# A nanobody interface with Lactobacillus PTS Man IIA

The target was PTS Man IIA from Lactobacillus, or possibly one domain of it: MVQVLICTHEEMAVGVKKTAEFIMGPQKNLHAIAAYTDEHLDYQKMIAEFLAKHSSEPVVVLTDILGGSVNTTLGKMLDQYQNLHIISGVNLPMIVQLLLSNEKTLDETIQKTIAEAKNGIQYVNQTLTKQTSSLSDDF

The starting binder was a nanobody: EVQLVESGGGQVETGGSLRLSCQASGSISDLILVAWFRQRPGKEREFVATINYLLDEITYGSSVKGRFTISRDNAKSTVYLQMNSLKPEDTAVYYCYAKTKRSESWGQGTQVTVSS

The predicted pose of the binder on its target:
Amino acid sequence: MVQVLICTHEEMAVGVKKTAEFIMGPQKNLHAIAAYTDEHLDYQKMIAEFLAKHSSEPVVVLTDILGGSVNTTLGKMLDQYQNLHIISGVNLPMIVQLLLSNEKTLDETIQKTIAEAKNGIQYVNQTLTKQTSSLSDDF
Amino acid sequence: EVQLVESGGGQVETGGSLRLSCQASGSISDLILVAWFRQRPGKEREFVATINYLLDEITYGSSVKGRFTISRDNAKSTVYLQMNSLKPEDTAVYYCYAKTKRSESWGQGTQVTVSS
Repeated sequence: MVQVLICTHEEMAVGVKKTAEFIMGPQKNLHAIAAYTDEHLDYQKMIAEFLAKHSSEPVVVLTDILGGSVNTTLGKMLDQYQNLHIISGVNLPMIVQLLLSNEKTLDETIQKTIAEAKNGIQYVNQTLTKQTSSLSDDF
Repeated sequence: EVQLVESGGGQVETGGSLRLSCQASGSISDLILVAWFRQRPGKEREFVATINYLLDEITYGSSVKGRFTISRDNAKSTVYLQMNSLKPEDTAVYYCYAKTKRSESWGQGTQVTVSS
């Protein structure tokens, strides 16, 4: 089973996990670490322990800002943990797609997850304008 | 709880077509995913196709992409699997699967047999 770990600066990870579980119900393979909070003072050690606990399973860590301190710290761990995979720029479509994926390989899962994460980001004013134009064309 | 009943299985020649149906009943307003899986003789159950209700997205297994089409009819609470260009390798028991916020459900399966 793929394990999904959200790790962000501050409480974002906790809030995003709560929101995902509000939408999808409880997910036993979804976890959150809020880096730079009192409860997660040594988040790097916590992630290392999680990776060791799940050493026979893929662990996909979802981070906030590409190139931020959480993301770059995890990037330095890649050569030590063969089961570690990192995706930056977490959003709810990313989490939904990752948890519900049925692809044969992890690489296909990750690529589809990234595509759906990007597809979920839209300028809605423009999307609604295009829908109005399409309706007039369908008659 | 969601209950699932598959139908539409049977025997067909290579190159033929079949349409499977999965009718859902019970607490269906909370559906988040509906899928088809199959189990070929002596093999583990494998993924065939899915509808992700949260993202409005459809996914196919690589061995069936381009030949199979999953669709839904919400008025009938039914999900379909249209299977075209069938091959002997498609011979399997086909299972409908549903996930809600609270539960997962499997149908009893329907046999598809593709003869040479």

The site combined target helix residues (F22 to M24, P93, V96, Q97, L100, K112 and E116) with loop residues (G25 to Q27, N102 and E103). Nanobody numbering is sequential and follows no antibody scheme. Every structure and binding outcome here was computed, not measured. Each step was compared with the parent sequence, the best design up to that point.

## Around target F22 and L100

The first step was K101→S in the nanobody's CDR3. The lysine had lain against target I23 and M24 and hydrogen-bonded to the backbone of F22. The mutation was predicted to impair binding. No reliable placement emerged for the variant, perhaps because serine was too short to cover that nonpolar surface or reach the backbone.

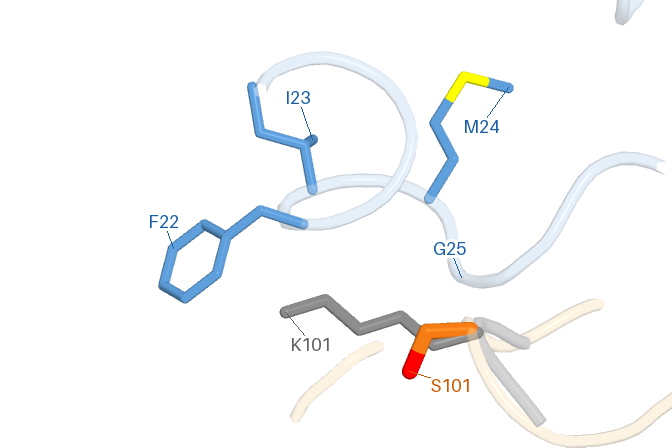
K101→S near target F22, I23, M24 and G25, with the old side chain gray, the new one orange and target residues blue. Each close-up shows one of several predicted models, with close polar atoms joined by dashes; the text goes by what most predictions agree on, which may be fewer bonds.

Next came T50→Q in CDR2, where the threonine had only grazed target N102. This was predicted to improve binding greatly. Q50 hydrogen-bonded to N102 and the backbone of target L100, suggesting that its longer side chain brought an amide within reach of polar partners. Q50 entered the parent sequence.

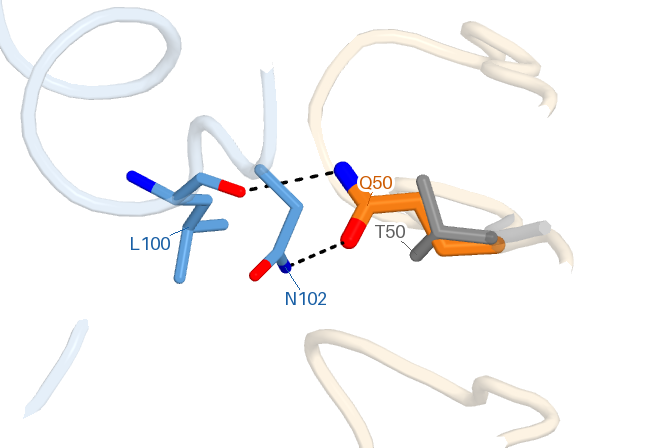
T50→Q beside target L100 and N102.

## Target K112 and the nonpolar patch

One step combined T59→Y in CDR2 with R102→W in CDR3. T59 had hydrogen-bonded to target K112, while the nanobody's R102 had no lasting contact. The pair was predicted to be harmful. Y59 rested against target E103, W102 against P26 and nanobody K101 against G25, but nanobody E57 stopped packing against K112. The new contacts may not have repaid the weakened hold on K112.

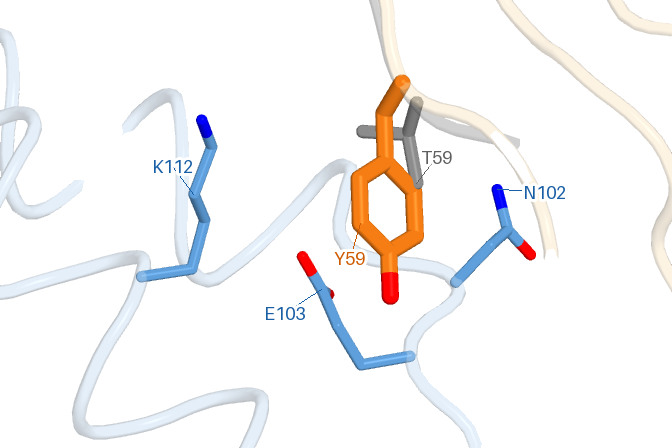
T59→Y with target N102, E103 and K112.

L54→A changed a CDR2 leucine that had nestled against target I23 and V96. It was predicted to impair binding severely. The variant could not be placed with confidence, probably because a lone methyl group left this hydrophobic patch unfilled.

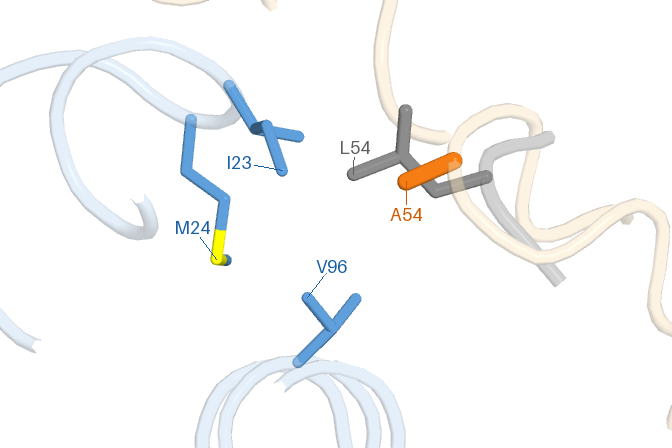
L54→A facing target I23, M24 and V96.

T59→Y was then tried alone, again replacing the threonine bonded to target K112. On this parent sequence it was predicted to be very harmful. The complex had no dependable geometry; the ring may have been hard to accommodate among its neighbors at that stage.

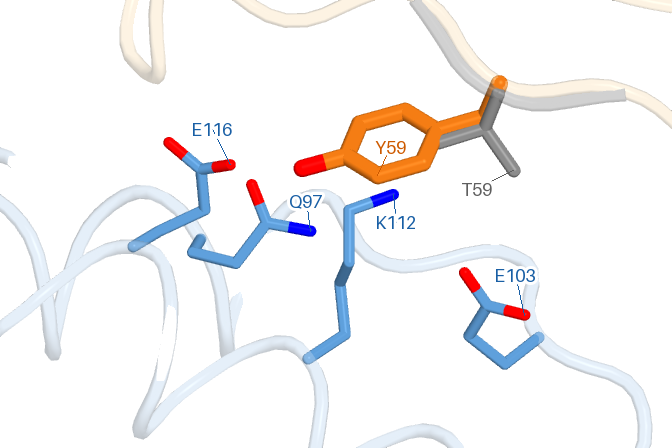
T59→Y overlaid on the parent's pose, with target Q97, E103, K112 and E116.

In CDR3, K99→Y replaced a lysine that had leaned on target L100. A large impairment of binding was predicted. With no trustworthy pose the cause stayed unclear, though a rigid ring might not fit where a flexible chain had.

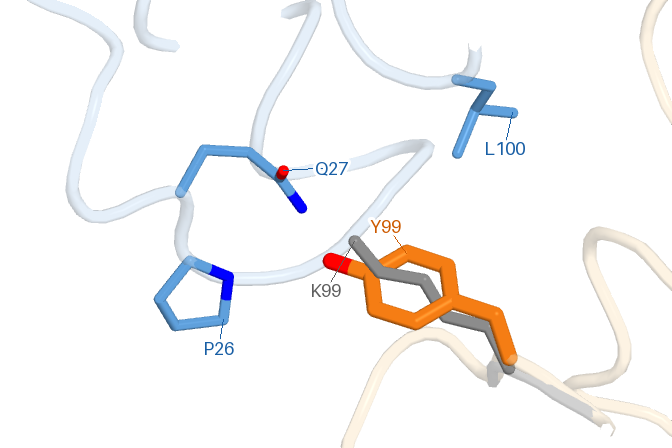
K99→Y overlaid on the parent's pose, near target P26, Q27 and L100.

The next step paired L54→V with K101→L. L54 had touched target I23 and V96, while K101 had contacted I23, M24 and the F22 backbone. Together the mutations were predicted to be very harmful. No convincing complex formed. Valine has less reach than leucine, and a leucine side chain cannot hydrogen-bond, but neither mutation could be blamed individually.

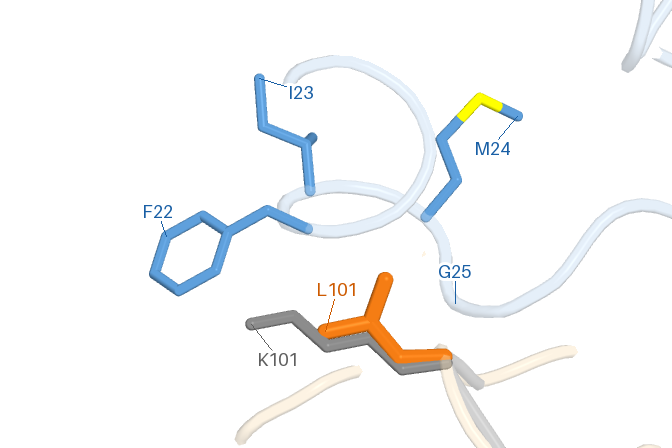
K101→L overlaid on the parent's pose, beside target F22, I23, M24 and G25.

## CDR2 and the charged residues of the site

T59→D put an acid in place of the threonine bonded to target K112. It was predicted to be harmless, leaving binding about the same. D59 formed a salt bridge with K112 but sat near the like charge of target E103, and nanobody E57 lost its packing against K112. The gain and the costs plausibly canceled, and the parent sequence kept T59.

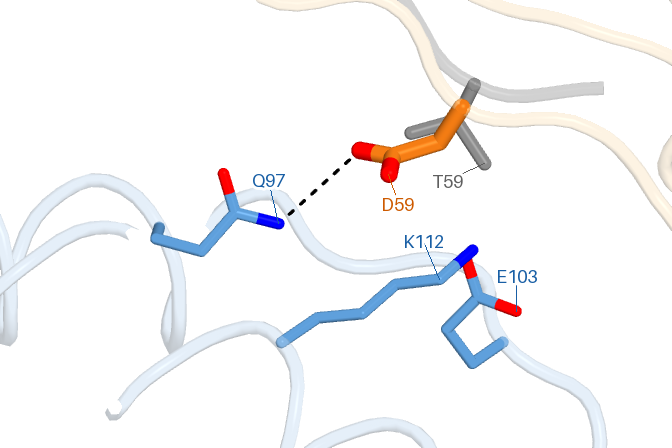
T59→D among target Q97, E103 and K112.

E57→N altered a glutamate that had touched target K112 and E116, forming a salt bridge with the former while lying close to the latter's negative charge. The mutation was predicted to be helpful. N57 lay against E116 and hydrogen-bonded to both it and target Q97, while nanobody T59 now contacted E103. Trading repulsion for hydrogen bonds apparently outweighed the lost salt bridge. N57 was carried forward.

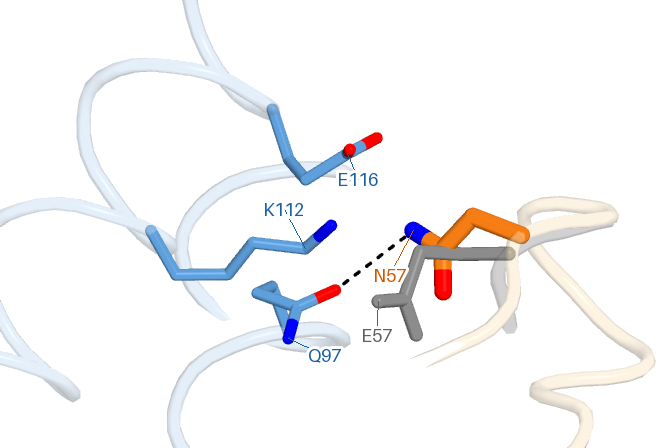
E57→N with target Q97, K112 and E116.

L54→I and T59→Y were then introduced together. L54 had covered target I23 and V96, and T59 had been resting against E103. The combination was predicted to improve binding. I54 preserved the leucine's contacts, while Y59 lay along target K112 and E116 and hydrogen-bonded to E116.

Both mutations joined the parent sequence, and their contributions could not be separated. Tyrosine had been predicted to be harmful beside E57 and L54, so the new neighbors may have let its ring settle differently. A mutation's value can depend on the sequence around it.

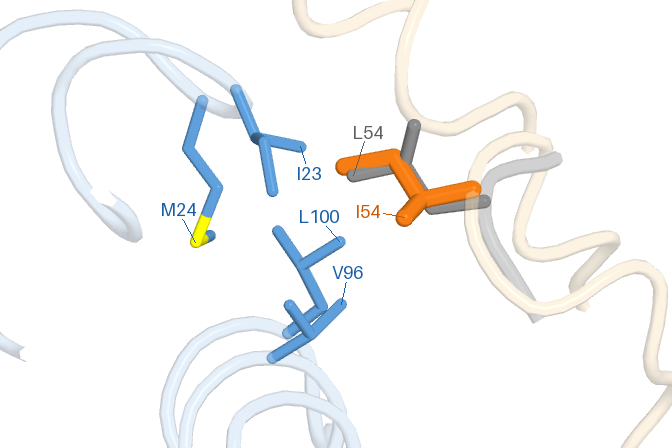
L54→I against target I23, M24, V96 and L100.

N57→L exchanged the asparagine bonded to target Q97 and E116 for a nonpolar residue of similar size. This was predicted to impair binding sharply. L57 touched E116 without hydrogen bonding, and nanobody Y59 no longer packed against E116, although K101 regained a bond to the target's F22 backbone. The position seemed to need polar chemistry as well as shape.

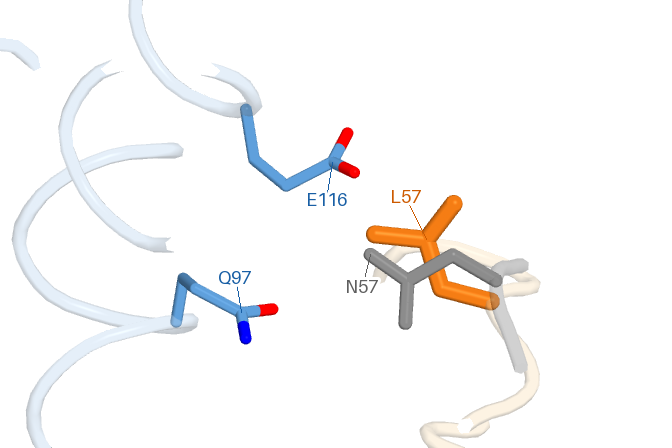
N57→L next to target Q97 and E116.

## CDR1 and target M24

I32→A shortened the CDR1 residue that had sat against target M24. The prediction was that this would be harmful. A32 merely brushed target L100, so the likely cost was the hydrophobic contact with the methionine.

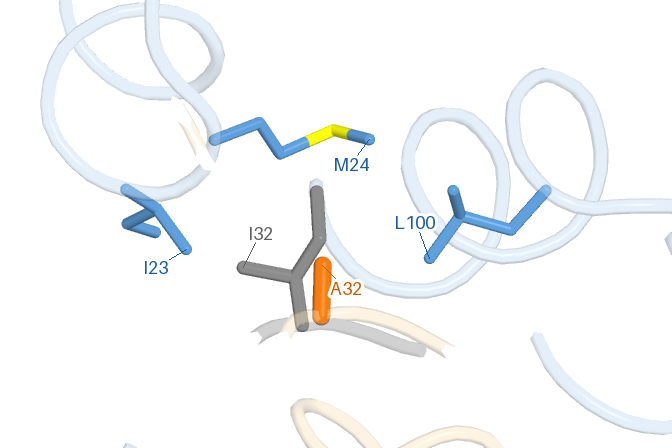
I32→A near target I23, M24 and L100.

## CDR2 along the Q97 helix

Q50→Y was combined with L55→I. Q50 had bonded to target N102 and the L100 backbone, and L55 had contacted P93, V96 and Q97. Binding was predicted to be greatly impaired. Y50 hydrogen-bonded to Q97 instead, I55 kept P93 and V96 but traded Q97 for E116, and nanobody K101 bonded to the F22 backbone. Losing the glutamine's bonds was a plausible cause, though isoleucine's different branching could also have contributed.

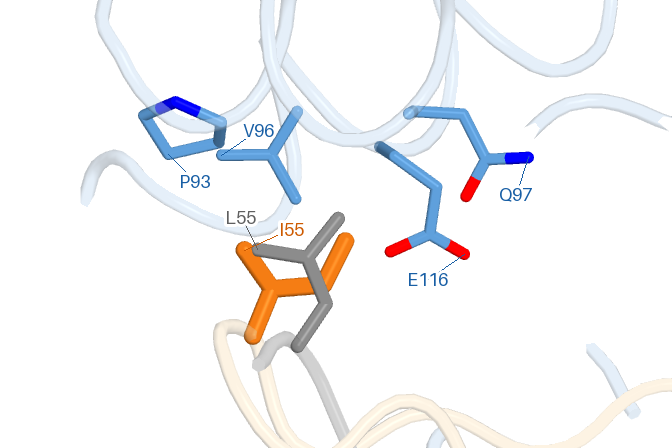
L55→I with target P93, V96, Q97 and E116.

N57→K placed a positive charge where the asparagine had bonded to target Q97 and E116. It was predicted to be harmful. K57 touched E116 but formed no salt bridge, the asparagine's hydrogen bonds were gone, and nanobody Y59 gained contact with Q97. An opposite charge was apparently no substitute for a short, well-placed amide.

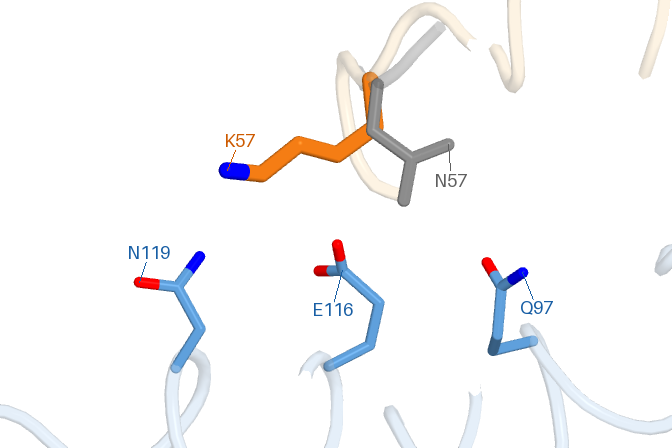
N57→K near target Q97, E116 and N119.

Another step paired N57→K with Y59→W. The old residues had both hydrogen-bonded to target E116, with N57 also bonding to Q97 and Y59 lying along K112. This pair was predicted to impair binding severely. The variant's placement was unreliable. Since lysine alone had done less predicted harm, tryptophan probably added to it through its greater bulk or lack of a hydroxyl.

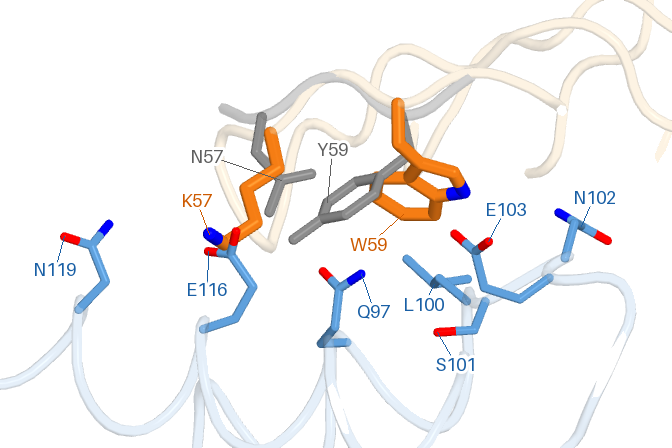
Y59→W and N57→K overlaid on the parent's pose, with target Q97, L100, S101, N102, E103, E116 and N119.

## The complex as a whole

The best design carried T50→Q, L54→I, E57→N and T59→Y, all in CDR2. It had a confidently modelled interface and was predicted to bind far better than the starting nanobody.

Its sequence was: EVQLVESGGGQVETGGSLRLSCQASGSISDLILVAWFRQRPGKEREFVAQINYILDNIYYGSSVKGRFTISRDNAKSTVYLQMNSLKPEDTAVYYCYAKTKRSESWGQGTQVTVSS

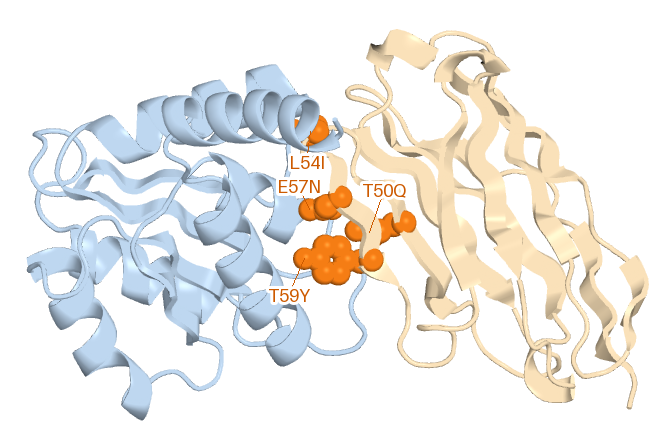
The whole final complex, with the target pale blue, the nanobody pale orange and side chains that differ from the start shown as orange spheres.

## What this target wants from a binder

The predictions favored substantial aliphatic side chains over the target's nonpolar surface: nanobody I32 against M24, leucine or isoleucine at 54 against I23 and V96, and L55 against P93, V96 and Q97. They also favored keeping the nanobody's long, flexible lysines, K99 against L100 and K101, which ended up against M24 and G25. Framework F37 and F47 touched target N102 but were never varied.

At the polar part of the site, the predictions favored neutral hydrogen-bonding side chains. Nanobody Q50 reached target N102 and the L100 backbone, and N57 linked Q97 and E116. Y59 engaged K112 and E116, but was favored only alongside N57 and I54.

The predictions argued against shrinking nanobody positions 32, 54 or 101, putting tyrosine at 99, or using a charged or purely nonpolar residue at 57. Aromatics at 50 and 102 and tryptophan at 59 were also disfavored, though each was tested only with another mutation.